# Changes to a nanobody against DprA-like DNA processing chain A

The target is DprA-like DNA processing chain A, from unclassified Caudoviricetes.

Target sequence: MTRVLVTGGRHYEDEQRVILELAKFVARYGETLIVIHGDCPTGADRFANTFCETFKVPMLKWPAKWDQFGKSAGYRRNAHMLKYGQPTHGLVFPGGEGTAHMRKLMEDDGDIDVCVIP

Starting nanobody, numbered sequentially along the chain: QVQLQESGGGLVMTGGSLRLSCAVSGRTSSIKIMAWFRQAPGKEREFVSGMIPKYDVPYSADSVKDRFTISRDKTKNTVYLQMNSLKPEDTAVYYCAASTSNSLGLSQRAKYIDYWGQGTQVTVSS

Modelled complex:
């Protein structure tokens, strides 16, 4: 199973780039691919979600519990995505502190193939 | 009611280049995914390259990803396969293919393709 975790900023606007990078993963890994993302309603997560719905790619969503944990909800969700999502690959689009946090978690894991998009 | 017509096949030397064309006609608005497949003697039809016409996004199988590029010319309703750095193992009949399904994964399997061209022979010699 190939599990690619998509992360990136909530203001990331390049939907074309998200589609391109995910289509490459589908071409390489085929029906064994699952996309993991944080289910943010904007930015890279939204584009990944739309891609998977449109092109019938399985996905696992990890929304942050902002009402319960406030400002720390994003970081808690990132830790849960790593621990329970068990990504094999990371696809990192430009973003802010939450994106940097998720990237660092994946890089520190040591077993995740992380691709950073400039 | 989609018709696909390939052209551009032929004999080429190892290391050479070739561009295949696929003229697309009929009810093309139903097409969600365009692709190229190939079939070498004694082998099954295998996926080579695909594209999502709505976004003009190409993708290719690992075996050819750095050498083959699918593209299209909307004004001519033509899809191309640019093949560079050709090797003898690329020798095959190449087929233009179209799917009316949005499933990218299934559209890489010949069984789930809705429309096929007649094929064009590519032969790569030493």
């Amino acid at each position: 199973m190939t599990r690619v975790l998509v992360t990136g900023g909530r203001h990331y606007e390049d939907e074309q780039r998200v589609i391109l990078e995910l289509a490459k993963f589908v071409a390489r890994y085929g029906e064994t691919l699952i996309v993991i993302h944080g289910d943010c309603p904007t930015g890279a997560d939204r584009f990944a979600n739309t891609f998977c719905e449109t092109f019938k790619v399985p996905m696992l969503k990890w929304p942050a519990k902002w009402d319960q944990f406030g400002k720390s909800a994003g970081y808690r969700r990132n830790a849960h995505m790593l621990k329970y999502g068990q990504p094999t690959h990371g696809l990192v689009f430009p973003g802010g502190e939450g994106t940097a946090h998720m990237r660092k978690l994946m890089e520190d894991d040591g077993d995740i193939d992380v691709c950073v998009i400039p | 009611q989609v018709q696909l017509q390939e052209s551009g096949g032929g004999l080429v030397m190892t290391g050479g280049s070739l561009r295949l064309s696929c003229a697309v006609s009929g009810r093309t608005s139903s097409i969600k995914i365009m692709a190229w497949f190939r079939q070498a003697p004694g082998k099954e039809r295998e996926f080579v390259s695909g594209m999502i016409p709505k976004y003009d996004v190409p993708y290719s199988a690992d075996s050819v990803k750095d050498r083959f590029t699918i593209s299209r010319d909307k004004t001519k309703n033509t899809v191309y396969l640019q093949m560079n750095s050709l090797k003898p193992e690329d020798t095959a009949v190449y087929y233009c293919a179209a799917s009316t399904s949005n499933s990218l994964g299934l559209s890489q399997r010949a069984k789930y393709i809705d429309y096929w061209g007649q094929g064009t022979q590519v032969t790569v010699s030493s």

All structures and binding outcomes here are computational predictions, not experimental observations.

## Candidate 1: D56L+Y59L

Following D56L+Y59L, the nanobody is predicted to bind much more weakly. In its CDR2 loop, Tyr59 originally rests against target Ala23 and Ala27, while Asp56 only grazes target Gln16. The candidate has no reliable pose. Leucine may cover those small helix residues less well than an aromatic ring, though either change could be responsible. The starting design remains the reference.

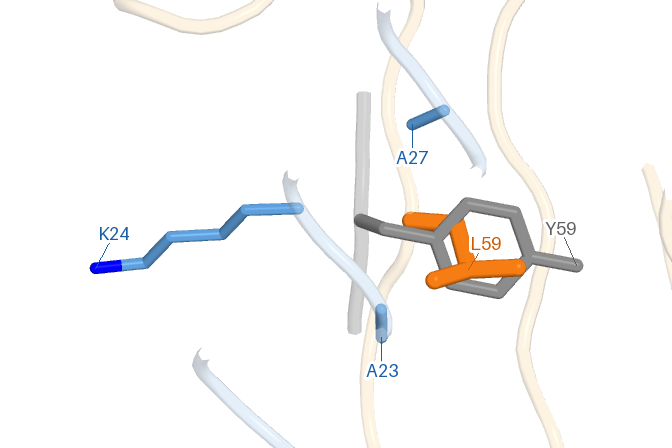
Y59L near target Ala23, Lys24 and Ala27, with the old side chain gray, the new one orange and target residues blue. The close-ups each come from a single predicted structure, whose polar contacts are dashed; the text goes by what most predictions agree on, which may be fewer bonds.

## Candidate 2: D56E+G105P

D56E+G105P greatly strengthens predicted binding. In CDR3, Gly105 hardly reaches the target, whereas Pro105 sits against target Val26, Glu31 and Val57. Binder Leu104 gains contact with target Ala23 and a backbone-to-backbone hydrogen bond with target Phe55, and binder Leu106 meets target Glu31.

Binder Glu56 stays as peripheral as the aspartate was. This suggests that proline helps by filling space and stiffening the loop, although its effect is not isolated. Both changes enter the reference.

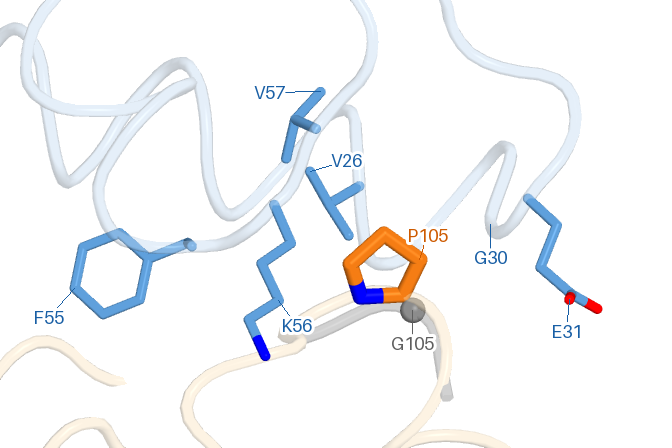
G105P with target Val26, Gly30, Glu31, Phe55, Lys56 and Val57.

## Candidate 3: Y55S+R109A

Modelled binding under Y55S+R109A is severely impaired. In the reference, binder Tyr55 lies against target Ile19 and Phe55 and makes a backbone hydrogen bond to target Gln16. Binder Arg109 forms a salt bridge with target Glu31. The candidate cannot be placed with confidence, plausibly because it gives up both an aromatic surface and a complementary charge. Neither change is kept.

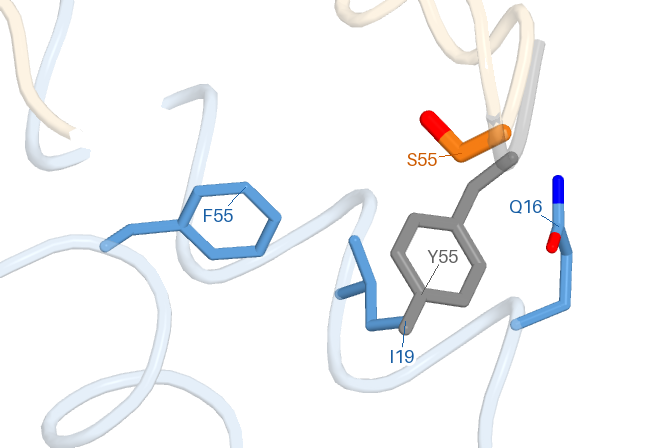
Y55S laid onto the reference pose, with target Gln16, Ile19 and Phe55.

## Candidate 4: E56W+R109I

It would seem that E56W+R109I leaves predicted affinity far lower. Isoleucine cannot reproduce the salt bridge from binder Arg109 to target Glu31, and tryptophan adds bulk where binder Glu56 merely brushes target Gln16. No dependable pose emerges to show which matters more. The reference stands.

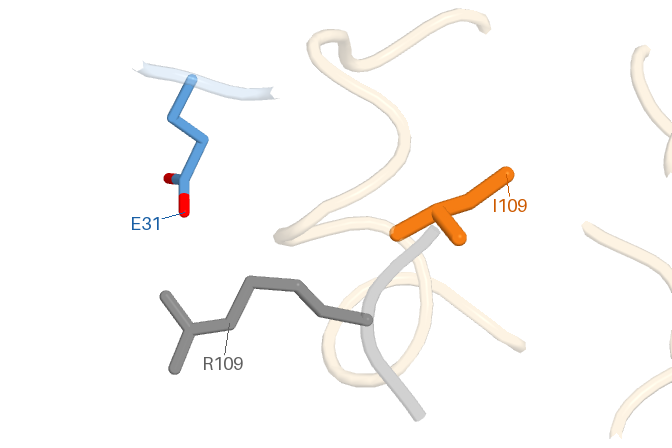
R109I overlaid on the reference pose, beside target Glu31.

## Candidate 5: E56L+S101W

The E56L+S101W variant's computed affinity decreases sharply. Binder residue 56 still only skims target Gln16, and residue 101 has no consistent target contact as either serine or tryptophan. Farther away, binder Gln108 loses its packing against target Val26 and a hydrogen bond to the backbone of target Ala27. Contacts at the changed positions do not explain the drop, and the pair is discarded.

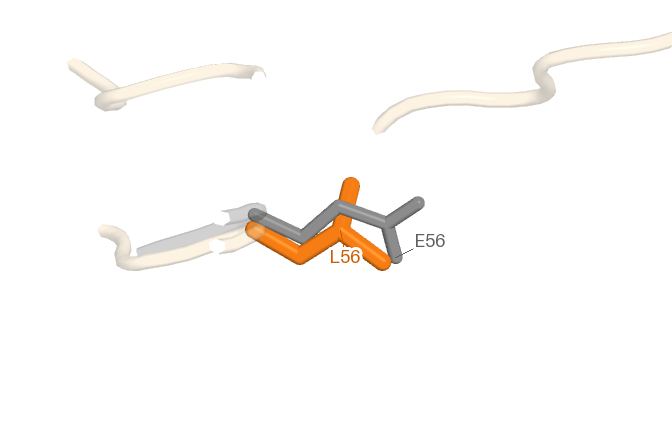
E56L, with no target residue near enough to draw.

## Candidate 6: S103N+P105I

Following S103N+P105I, the nanobody is expected to bind more strongly. Binder Asn103 leans on target Lys56, as serine did. Ile105 keeps proline's contacts with target Glu31 and Val57 but trades target Val26 for Gly30. Binder Asn102 gains target Thr54, while binder Leu106 loses its packing with target Glu31, and binder Gln108 loses both its packing and its hydrogen bond with target Ala27.

A branched hydrophobic side chain may suit these target loops better, but the mixed gains and losses give no clear explanation. The pair joins the reference.

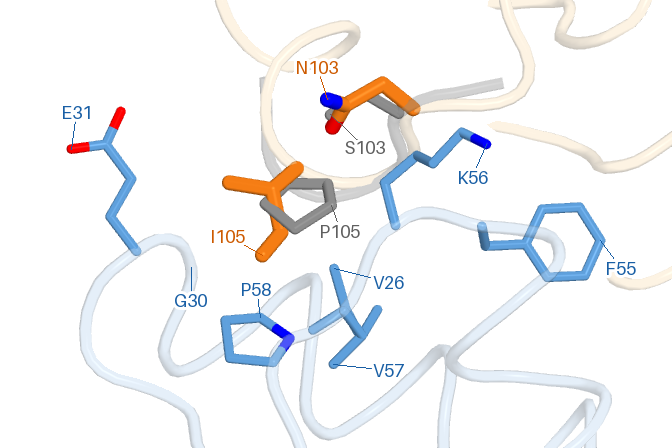
P105I and S103N with target Val26, Gly30, Glu31, Phe55, Lys56, Val57 and Pro58.

## Candidate 7: L104W+I105H

L104W+I105H greatly weakens modelled binding. In the reference, binder Leu104 nestles among target Ala23, Val26, Phe51 and Phe55, a hydrophobic patch formed by helices. Tryptophan may be too large for it, and histidine brings a polar ring to the place held by binder Ile105. With no trustworthy pose, both explanations remain tentative. The reference is unchanged.

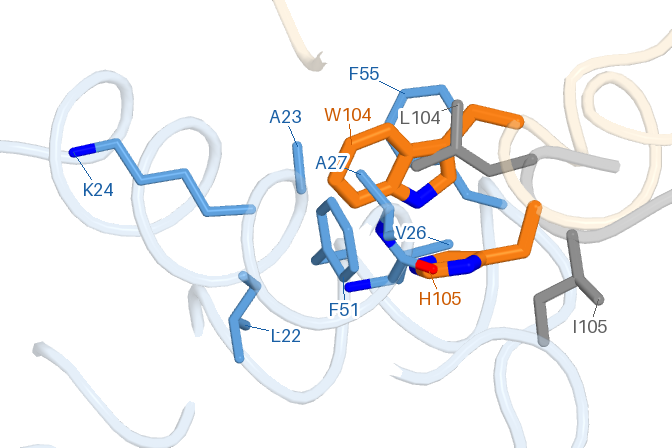
L104W and I105H laid onto the reference pose, with target Leu22, Ala23, Lys24, Val26, Ala27, Phe51 and Phe55.

## Candidate 8: I105V+L106A

Predicted binding under I105V+L106A is impaired. Binder Val105, one carbon smaller than isoleucine, still touches target Gly30 and Glu31 but no longer reaches Val57. Ala106 gives up only leucine's faint contact with target Glu31. The shorter reach at 105 is a plausible cause, though the changes are not separated. Neither is carried forward.

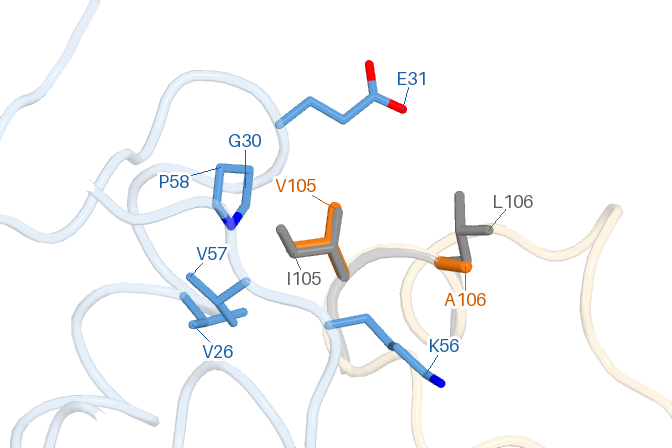
I105V and L106A with target Val26, Gly30, Glu31, Lys56, Val57 and Pro58.

## Candidate 9: I105F

I105F appears to leave computed affinity much lower. Binder Phe105 retains target Gly30, Glu31 and Val57 and adds target Val26, Leu33 and Pro58. However, binder Leu104 loses target Ala23, and binder Gln108 loses its hydrogen bond to the backbone of target Val26. The ring probably makes room for itself by shifting the rest of CDR3, so a side chain that touches more can still fit worse. The reference keeps Ile105.

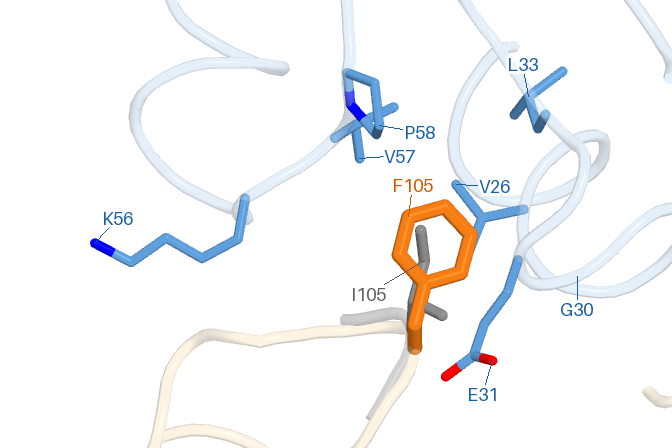
I105F with target Val26, Gly30, Glu31, Leu33, Lys56, Val57 and Pro58.

## Candidate 10: L104A

The L104A variant's predicted affinity falls steeply, and its position on the target becomes uncertain. Alanine's methyl group is unlikely to span target Ala23, Val26, Phe51 and Phe55 as leucine does. Alanine could in principle still make the backbone hydrogen bond with target Phe55, so this single change points to the importance of side-chain packing. Leu104 stays in the reference.

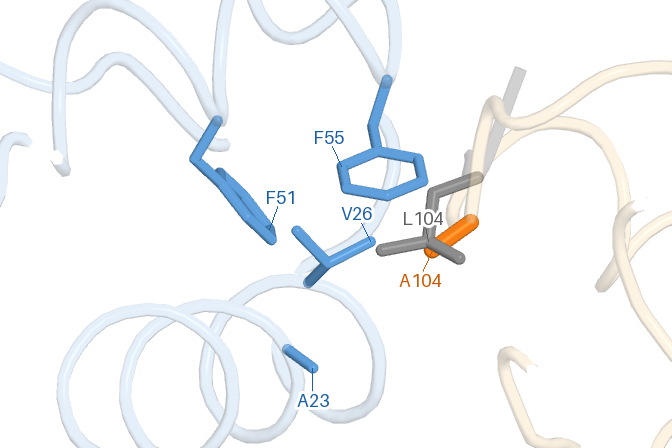
L104A overlaid on the reference pose, with target Ala23, Val26, Phe51 and Phe55.

## Candidate 11: Y59F+L104Y

Following Y59F+L104Y, the nanobody is predicted to bind far more weakly. Binder residue 59 keeps the ring that covers target Ala23 and Ala27 in the reference, losing only a hydroxyl. Binder Tyr104 is a bigger departure, bringing a rigid ring and a polar tip to leucine's hydrophobic site. It is the likelier cause, but no reliable pose is available to check this. Both changes are dropped.

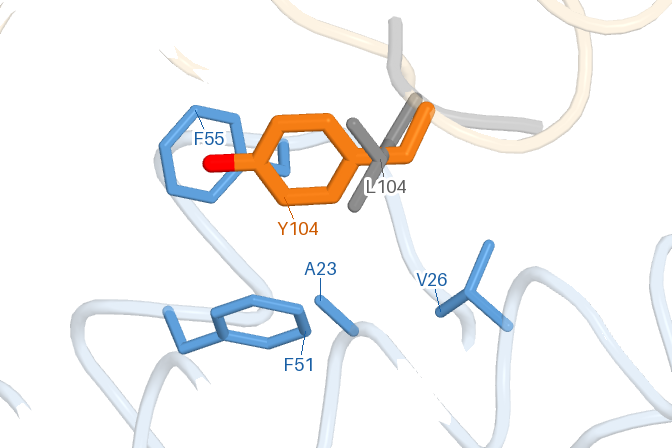
L104Y laid onto the reference pose, with target Ala23, Val26, Phe51 and Phe55.

## Candidate 12: Y55L+I105M

Y55L+I105M weakens computed binding by a wide margin. Binder Leu55 preserves the backbone hydrogen bond to target Gln16 and the contacts with target Ile19 and Phe55. Met105 keeps target Gly30 but exchanges target Glu31 and Val57 for Leu33 and Pro58, and binder Asn102 loses target Thr54. Flexible methionine may settle in a less useful spot, and leucine may cover its partners less fully than tyrosine. The reference holds.

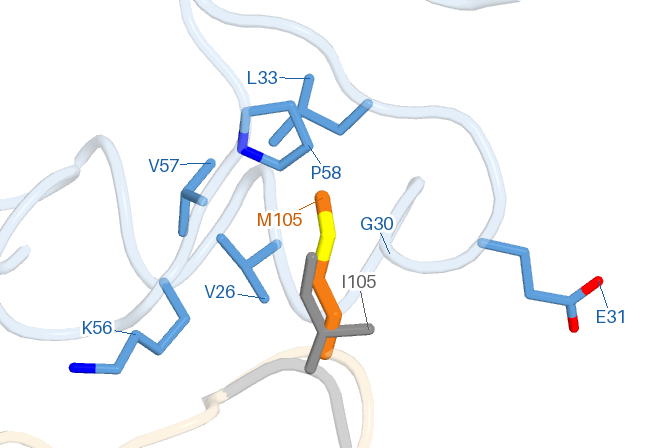
I105M with target Val26, Gly30, Glu31, Leu33, Lys56, Val57 and Pro58.

## Candidate 13: Y55R+N103Y

Expected binding under Y55R+N103Y is heavily impaired, and no convincing pose is found. Binder Arg55 would bring a charge to hydrophobic target Ile19 and Phe55, while Tyr103 adds bulk where asparagine meets target Lys56. Either could disrupt the interface, and neither is retained.

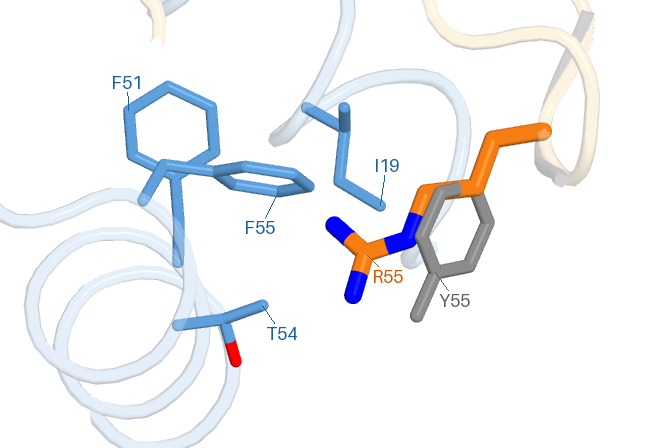
Y55R overlaid on the reference pose, with target Ile19, Phe51, Thr54 and Phe55.

## Candidate 14: L104Q+I105V

It would seem that L104Q+I105V leaves modelled affinity far lower, with no well-defined pose. Glutamine is close to leucine in size, but burying its amide against target Val26, Phe51 and Phe55 is probably costly. Binder Val105 accompanies a milder loss in candidate 8, which suggests that Gln104 does much of the damage here. The reference stays as it is.

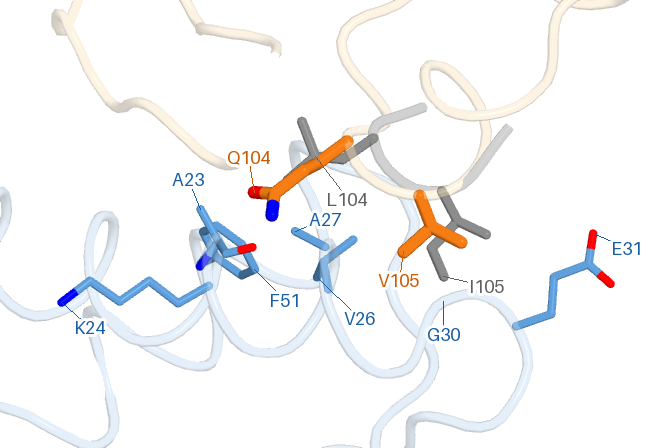
I105V and L104Q laid onto the reference pose, with target Ala23, Lys24, Val26, Ala27, Gly30, Glu31 and Phe51.

## Candidate 15: Q108L

The Q108L variant's predicted affinity increases. Binder Gln108 hydrogen-bonds to the backbone of target Val26, whereas Leu108 presses against target Val26 and Ala27. Covering this nonpolar end of the helix is apparently worth more than a hydrogen bond that must compete with water. Q108L enters the reference.

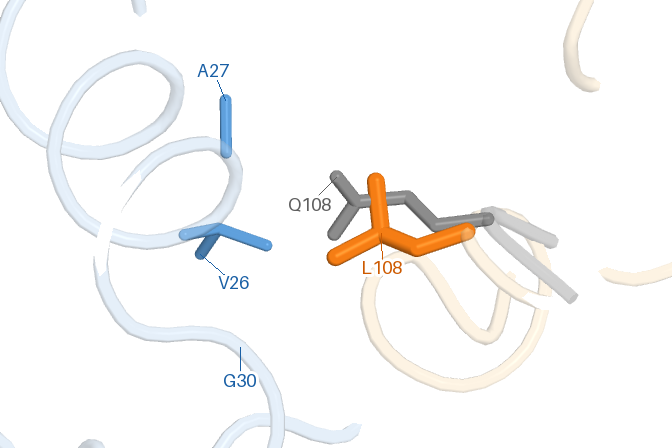
Q108L with target Val26, Ala27 and Gly30.

## The resulting design: D56E+S103N+G105I+Q108L

The best design overall is candidate 15, which has a confidently modelled interface and is predicted to bind far more strongly than the starting nanobody.

Final sequence: QVQLQESGGGLVMTGGSLRLSCAVSGRTSSIKIMAWFRQAPGKEREFVSGMIPKYEVPYSADSVKDRFTISRDKTKNTVYLQMNSLKPEDTAVYYCAASTSNNLILSLRAKYIDYWGQGTQVTVSS

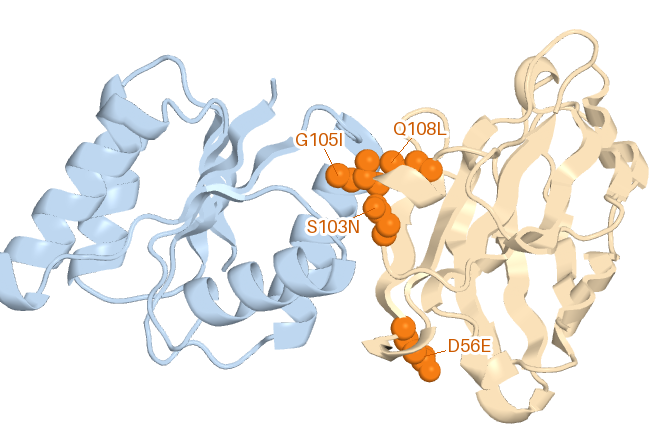
The whole final complex, with the target pale blue, the binder pale orange and side chains that differ from the start as orange spheres.

## What this target wants from a binder

The predictions favor medium-sized aliphatic side chains in CDR3. Binder Leu104 fills the patch of target Ala23, Val26, Phe51 and Phe55 and pairs its backbone with that of target Phe55. Binder Ile105 spans target Gly30, Glu31 and Val57, and binder Leu108 covers target Val26 and Ala27.

Around this core, the favored designs keep binder Tyr55 and Tyr59 against the target's helices, with salt bridges from binder Arg109 to target Glu31 and from binder Asp62 to target Arg28. Support for these is less direct, since the first three are changed only in pairs and Asp62 is never varied.

The predictions argue against alanine at binder position 104 and phenylalanine at 105. Paired changes also caution against aromatic or polar residues at 104, valine or methionine at 105, and removing the positive charge at 109. Hydrophobic surface appears to help when its shape fits and it leaves Leu104 fully seated.